# Side-chain substitutions in a minibinder against a Pirellulaceae oxidoreductase

The target is an oxidoreductase from the Pirellulaceae, or possibly a single domain of one.

Target sequence: MNSLQLRSATRERNRCSYWDYYVDDRRLADVLDVGDFIPPIGWLGSVTELHFLSMLLRAADGDLSGNRAPLFVCAECADYGCGVLSCNIDRTYEGIVWRDFGMQTDYDDELIVDDRYRDRIYTFDPTEYYRTFSGHYDLAKSGG

The site combines two segments of the target with the outlying Phe37. One runs from a loop carrying Glu76, Cys77 and Asp79 through the helical Tyr80, Gly81 and Cys82 to Gly83. The other leaves a strand at Met103 and Gln104 and continues as a loop bearing Thr105, Asp106, Tyr107, Asp108, Glu110 and Ile112. The surface is acidic, with hydrophobic patches among the carboxylates.

The binder is a helical miniprotein of 78 residues.

Starting sequence: GKKTKEEKIYEKVLKIMYKKLRIAKEKGYPDKYEELKEAIKNGGKDVKKLIEYAKDFLSKHNEFLLYVVKKLEKELNQ

A model of the two together, with the target as the first chain:
Amino acid sequence: MNSLQLRSATRERNRCSYWDYYVDDRRLADVLDVGDFIPPIGWLGSVTELHFLSMLLRAADGDLSGNRAPLFVCAECADYGCGVLSCNIDRTYEGIVWRDFGMQTDYDDELIVDDRYRDRIYTFDPTEYYRTFSGHYDLAKSGG
Amino acid sequence: GKKTKEEKIYEKVLKIMYKKLRIAKEKGYPDKYEELKEAIKNGGKDVKKLIEYAKDFLSKHNEFLLYVVKKLEKELNQ
């Protein structure tokens, strides 16, 4: 089982405070080398953030080609046309699985798979996964 | 008719730049908006010029899209 934690972070360029993924105590953005892209958690308006969290919880279908869920979005606009790192999120008897990471836009169905995330698979405990993202869902729902 | 490789690459770079332009307008970023307008204008119909101006803008504003444009440039030069 991989560990998953959200940790508070701040993007200096626009003073945006957000929640960042840590997997096995490492910043996932660094492991995948996603640059200036950030998770869509803690800095978008309530309606928008709830939709992103619904996809992470598998309570809504993924927005991106291949039923893929966005993990990291453009830190200035969150628009998929500015790039998005996405993955498949599957519920299995072993846990919640993040796999098939890739960068894409909404201009076409092209998925760019870099060697840094080719064949990466993370498996999370379902109870902790659900608690983590449901907690942030409730926070976003309350306006805060 | 079928589009050439050069035409396909030009169109994709242009779509990227126009998307950023539309976002800059919608989010109220006037300096970024004007910078994008100038880059698109200066690139004109020349794919190599558009790529150079796109890379200049994207190096400051979006590293992923810079990577995408660099890949397209590599394809163009094959």

All structures here are models, and every effect on binding is predicted from them rather than measured. Each step makes substitutions in the binder and compares the result with the parent sequence, the best design up to that point.

## Step 1: p.Phe64Leu

The substitution p.Phe64Leu, in helix 4, is disfavored by the calculation. The parent's phenylalanine lies against target Phe37, Gly83, Met103 and Ile112, whereas the leucine variant cannot be placed reliably on the target. Leucine is hydrophobic too, so the ring's size and flat shape probably matter.

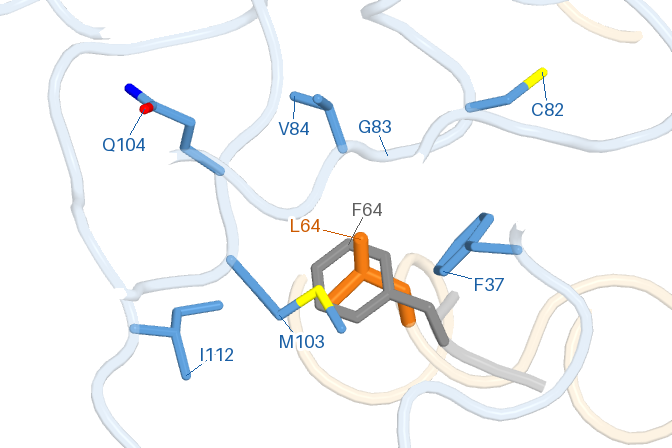
Binder p.Phe64Leu near target Phe37, Gly83, Met103 and Ile112, with the old side chain gray, the new one orange and target residues blue. The close-ups each come from a single predicted structure, whose polar contacts are dashed; some don't hold up in repeat predictions, and the text doesn't count them.

## Step 2: p.Lys2Glu and p.Phe64Pro

Together, p.Lys2Glu and p.Phe64Pro give a poorer predicted binder. Again the model settles on no dependable pose. Lys2, in a loop, has no lasting target contact to lose, so suspicion falls on proline, which removes the ring and may distort helix 4.

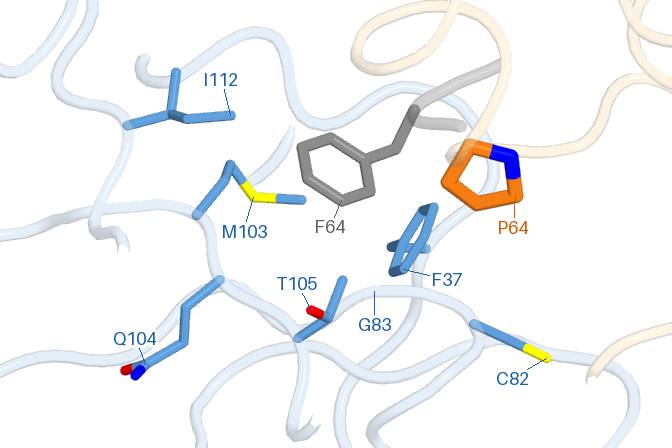
Binder p.Phe64Pro, laid onto the parent's pose, near target Phe37, Met103 and Ile112.

## Step 3: p.Lys19Arg and p.Pro30Thr

The variant with p.Lys19Arg and p.Pro30Thr is far superior by the score and becomes the parent sequence. In helix 1, Arg19 keeps the lysine's salt bridges to target Asp79 and Asp106 and its packing against Gly81 and Tyr107. Its broad guanidinium may span the carboxylates better. Position 30, in helix 2, makes no stable contact either way, while binder Phe64 picks up target Thr105. This step cannot divide the credit between the substitutions.

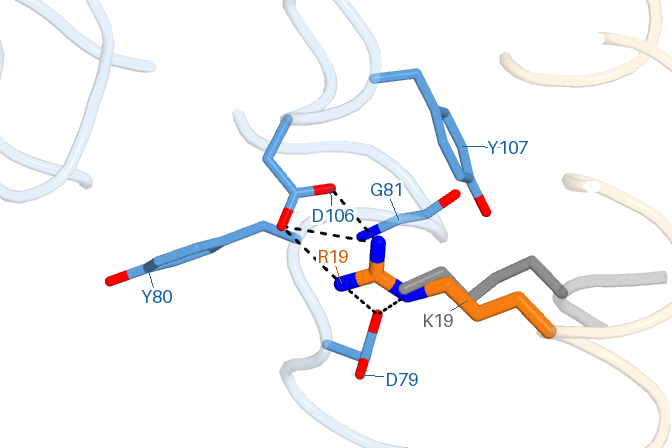
Binder p.Lys19Arg with target Asp79, Gly81, Asp106 and Tyr107.

## Step 4: p.Lys20Gln

The calculation favors p.Lys20Gln, in helix 1, and it is carried forward. Lysine rests against target Cys82, whereas glutamine hydrogen-bonds to the backbone of Gly81. A neutral amide seems to suit this spot, enough to outweigh the loss of the salt bridge between binder Lys32 and target Glu76.

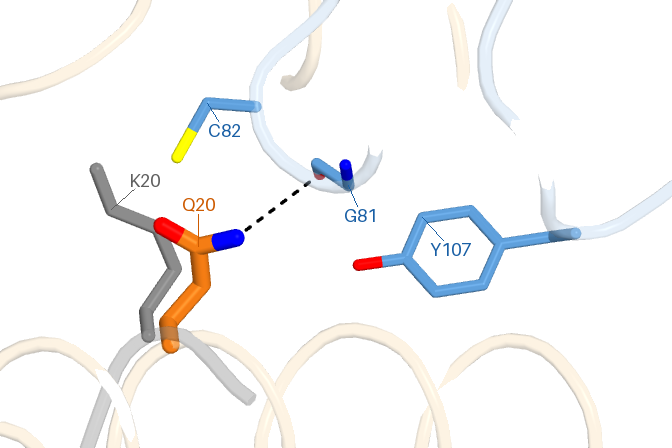
Binder p.Lys20Gln with target Gly81, Cys82 and Tyr107.

## Step 5: p.Tyr67His

With p.Tyr67His, in helix 4, the design is inferior by the score. Tyrosine packs against target Ile112, which the smaller, more polar histidine only grazes. Binder Phe64 recovers a contact with target Phe37, but that apparently does not compensate.

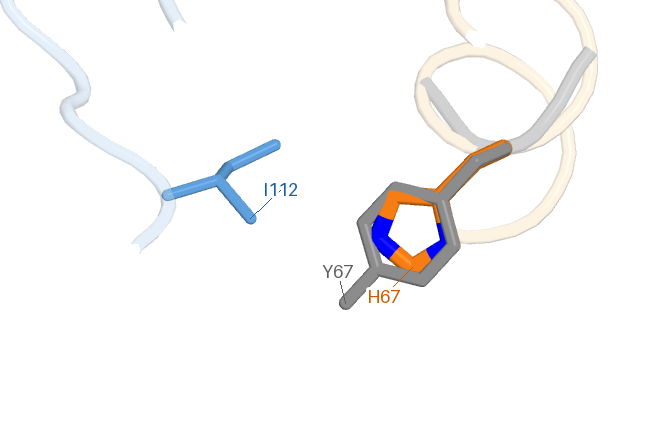
Binder p.Tyr67His beside target Ile112.

## Step 6: p.Lys15Glu and p.Lys27Met

Combining p.Lys15Glu and p.Lys27Met leaves the score essentially unchanged, and the parent stays. These helix 1 positions still lean on target Tyr107 and Cys77, respectively, suggesting that they contribute through their aliphatic stems more than their charge. Binder Lys12 gains packing on Tyr107 and Lys32 regains its bridge to Glu76, without net benefit.

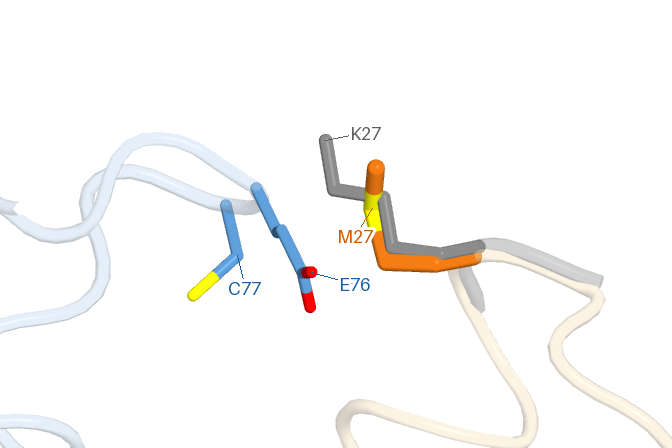
Binder p.Lys27Met with target Glu76 and Cys77.

## Step 7: p.Tyr29Phe and p.Val69Ile

The pair p.Tyr29Phe and p.Val69Ile yields a better predicted binder, the new parent sequence. Tyr29, in a loop, hydrogen-bonds to both the side chain and backbone of target Glu76; phenylalanine simply packs against that residue. The Lys32 bridge to Glu76 and the Phe64 contact with target Phe37 both return. Position 69, in helix 4, has no persistent target contact, though isoleucine might improve the binder's own packing. Either substitution could be responsible.

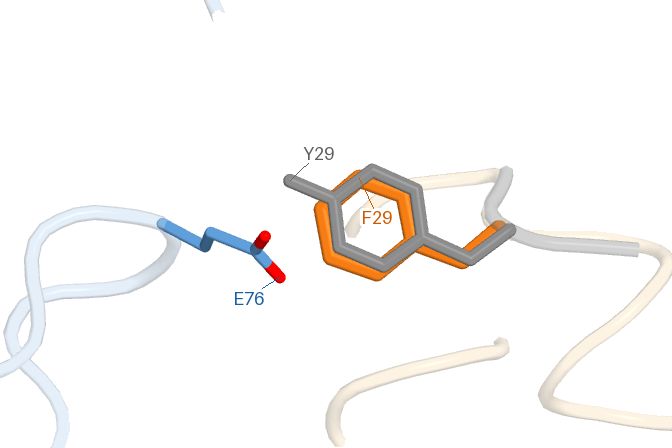
Binder p.Tyr29Phe beside target Glu76.

## Step 8: p.Arg19Gly and p.Ile23Val

Introducing p.Arg19Gly and p.Ile23Val into helix 1 is strongly disfavored. Glycine gives up the bridges to target Asp79 and Asp106, scarcely reaches Tyr107 and probably weakens the helix. Val23 keeps Asp79 but trades Cys77 for Gly81 and Cys82. Binder Arg22 takes over both aspartates without rescuing the design, and the Phe29 contact with Glu76 disappears.

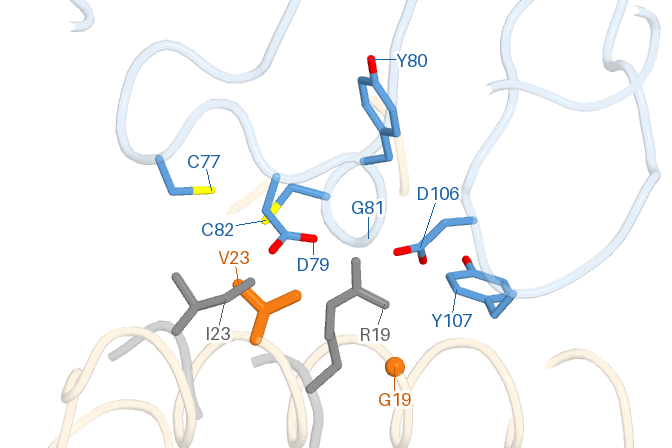
Binder p.Arg19Gly and p.Ile23Val with target Cys77, Asp79, Asp106 and Tyr107.

## Step 9: p.Arg19Lys and p.Lys27Met

A much poorer predicted binder results from p.Arg19Lys with p.Lys27Met. Lys19 retains the arginine's partners, and Met27 still touches target Cys77, so the contacts do not explain the drop. Since Met27 was tolerated alongside Glu15 in step 6, the lysine is the likelier cause.

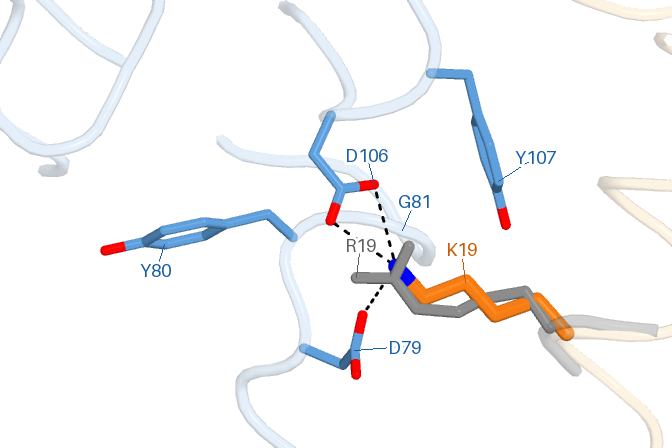
Binder p.Arg19Lys with target Asp79, Gly81, Asp106 and Tyr107.

## Step 10: p.Lys15Glu and p.Tyr18Lys

The calculation is about indifferent to p.Lys15Glu plus p.Tyr18Lys, both in helix 1, so neither is kept. Glu15 packs on target Tyr107 as lysine does, and position 18 forms no regular contact with either side chain. Charge reversal at position 15 again appears tolerable.

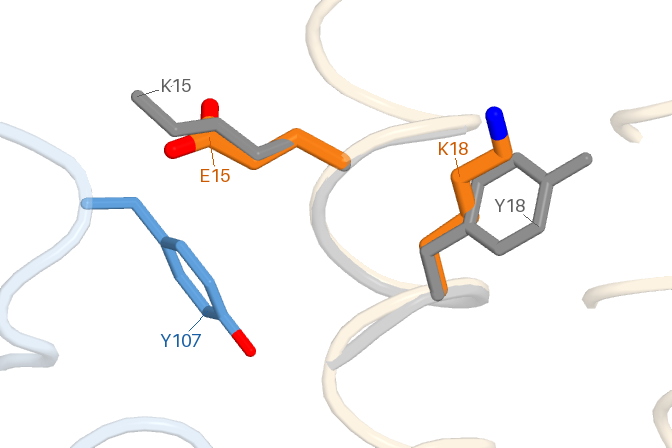
Binder p.Lys15Glu and p.Tyr18Lys near target Tyr107.

## Step 11: p.Phe64Asn

On its own, p.Phe64Asn is far inferior by the score. Asparagine hydrogen-bonds to the backbone of target Val34 and keeps Phe37 and Met103, but lets go of Gly83, Gln104, Thr105 and Ile112. In helix 1, binder Lys12 loses target Asp108 and Lys15 loses Tyr107. A small amide seems a poor exchange for a ring covering this largely nonpolar patch.

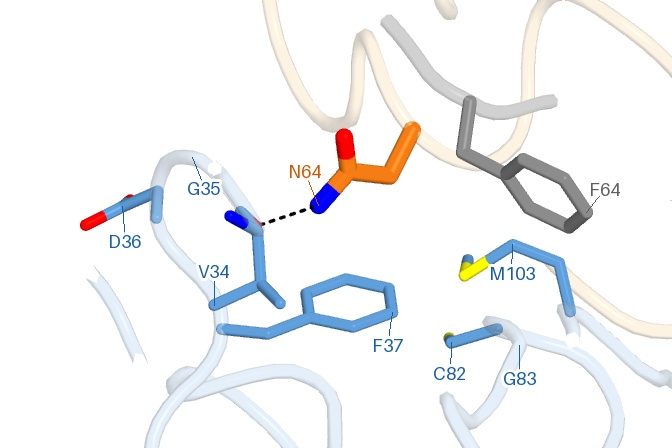
Binder p.Phe64Asn with target Val34, Phe37 and Met103.

## Step 12: p.Lys27Val and p.Phe64Leu

The calculation heavily disfavors p.Lys27Val combined with p.Phe64Leu. The short valine only brushes target Glu76 and Cys77. Leucine holds Gly83, Met103 and Thr105 but misses Phe37, Gln104 and Ile112, and the salt bridges from binder Lys12 and Lys32 lapse. Step 1 implicates the leucine, though valine may add to the cost.

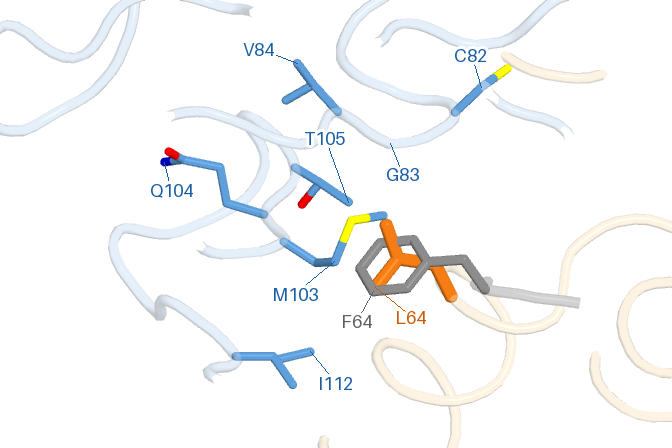
Binder p.Phe64Leu with target Gly83, Met103, Thr105 and Ile112.

## Step 13: p.Asn62Trp and p.Tyr67Gln

With p.Asn62Trp and p.Tyr67Gln, the design is a far poorer predicted binder. Asn62, in the loop before helix 4, hydrogen-bonds to the backbone of target Cys82; tryptophan only packs against that residue. Gln67 loses hold of Ile112, and the Lys32 bridge to Glu76 goes too. The polar and hydrophobic losses may both count.

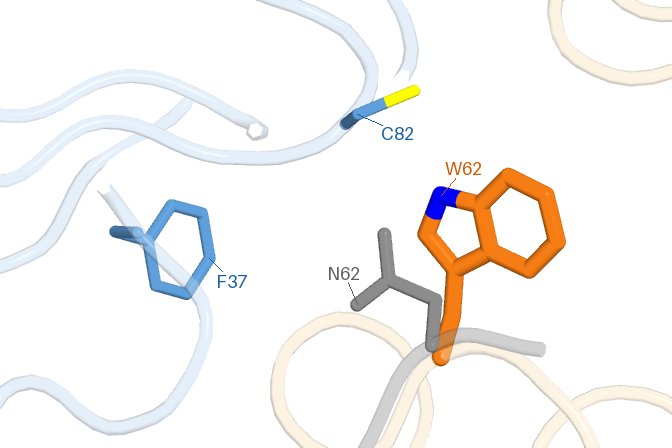
Binder p.Asn62Trp with target Phe37 and Cys82.

## Step 14: p.Arg19Lys

Made alone, p.Arg19Lys is inferior by the score. Lysine still bridges target Asp79 and Asp106 and packs on Tyr107, but no longer touches Gly81. This isolates a preference for arginine, plausibly for its reach and hydrogen-bonding geometry. The penalty is smaller than in step 9, so Met27 may have contributed there.

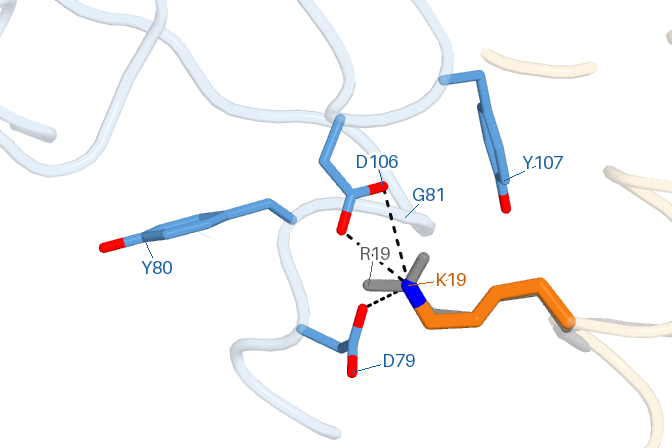
Binder p.Arg19Lys among target Asp79, Tyr80, Gly81, Asp106 and Tyr107.

## Step 15: p.Gln20Asn and p.Tyr67Trp

The double substitution p.Gln20Asn and p.Tyr67Trp is strongly disfavored by the calculation. One methylene shorter, Asn20 loses the hydrogen bond to target Gly81 and only skims Cys82 and Tyr107. Trp67 still packs on Ile112. The missing bond is the visible defect, but tryptophan's bulk could also be costly.

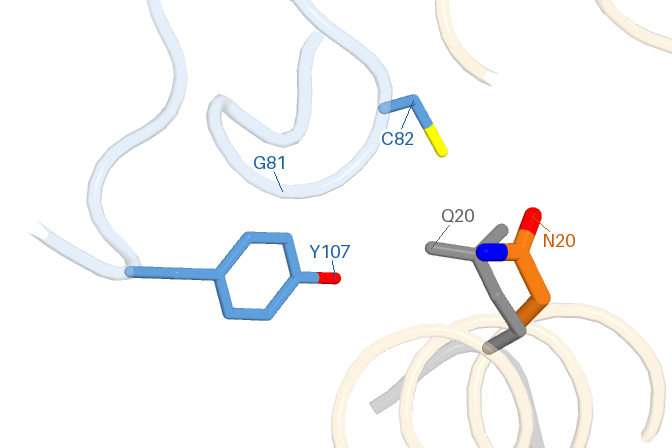
Binder p.Gln20Asn with target Gly81, Cys82 and Tyr107.

## Step 16: p.Asn62Ala and p.Leu65Met

Pairing p.Asn62Ala with p.Leu65Met is much inferior by the score. Alanine cannot make the side-chain hydrogen bond to the backbone of target Cys82. Met65, in helix 4, keeps the leucine's packing on Cys82 and adds Tyr107. As in step 13, losing Asn62 accompanies a large drop, though it is not isolated in either.

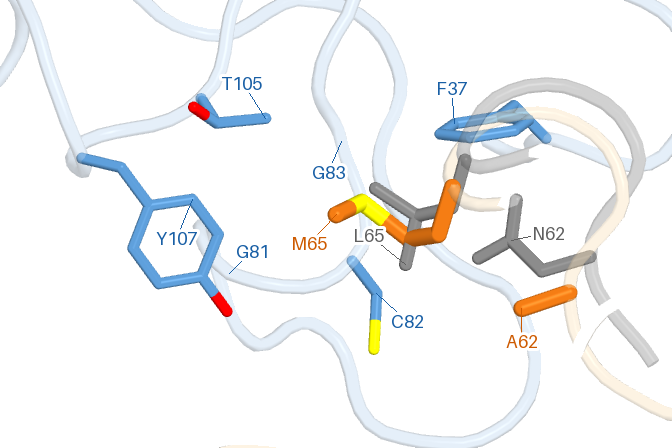
Binder p.Asn62Ala and p.Leu65Met with target Phe37, Cys82 and Tyr107.

## Step 17: p.Ile16Leu and p.Phe64Ile

The variant carrying p.Ile16Leu and p.Phe64Ile is a much poorer predicted binder. Leu16, in helix 1, preserves the packing on target Tyr107. Ile64 keeps Phe37, Gly83 and Met103 and adds Val84, but gives up Gln104, Thr105 and Ile112, while binder Lys12 loses Asp108. The missing ring is again the likelier explanation.

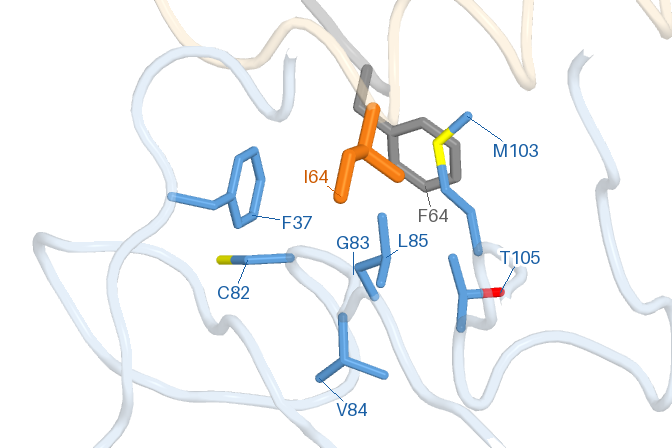
Binder p.Phe64Ile with target Phe37, Gly83, Val84 and Met103.

## Step 18: p.Ile16Val and p.Ile23Leu

In helix 1, p.Ile16Val with p.Ile23Leu is disfavored by the calculation. Val16 still meets target Tyr107, though with a smaller side chain, and Leu23 keeps Asp79 but loses Cys77. Either change could loosen the fit.

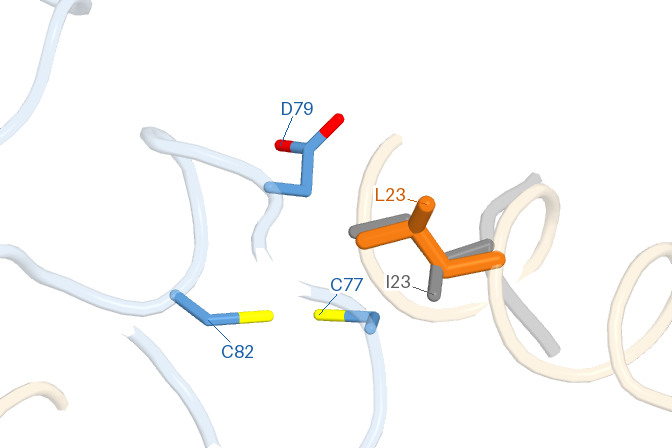
Binder p.Ile23Leu with target Cys77, Asp79 and Cys82.

## The resulting design

The best design is the one from step 7, carrying p.Lys19Arg, p.Lys20Gln, p.Tyr29Phe, p.Pro30Thr and p.Val69Ile. It is a far better predicted binder than the starting sequence, and its interface is modeled with confidence.

Final sequence: GKKTKEEKIYEKVLKIMYRQLRIAKEKGFTDKYEELKEAIKNGGKDVKKLIEYAKDFLSKHNEFLLYVIKKLEKELNQ

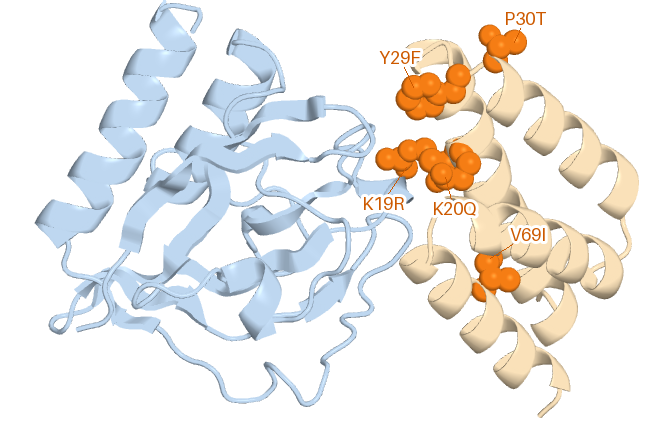
The final complex, with the target pale blue, the binder pale orange and side chains that differ from the start as orange spheres.

## What this target wants from a binder

The predictions favor phenylalanine at binder position 64, covering the target patch around Phe37, Gly83, Met103 and Ile112, with Tyr67 also against Ile112. At position 19 they favor arginine over lysine, bridging Asp79 and Asp106. Between these anchors, they favor amides that reach the target backbone: Gln20 to Gly81 and, on less direct evidence, Asn62 to Cys82.

The best model surrounds these with packing from binder Ile16 on Tyr107, Ile23 on Cys77 and Asp79, Phe29 on Glu76, and Leu65 on Cys82. Binder Lys12, Lys32 and Lys71 pair with target Asp108, Glu76 and Glu110, respectively, although such peripheral bridges come and go. Positions 15 and 18 appear permissive.

The calculations argue against aliphatic or polar replacements for Phe64, smaller polar residues at position 67, and side chains too short to reach their partners at positions 19, 20 and 62. Even conservative exchanges can lower predicted binding here, so shape and reach seem to matter as much as chemical class.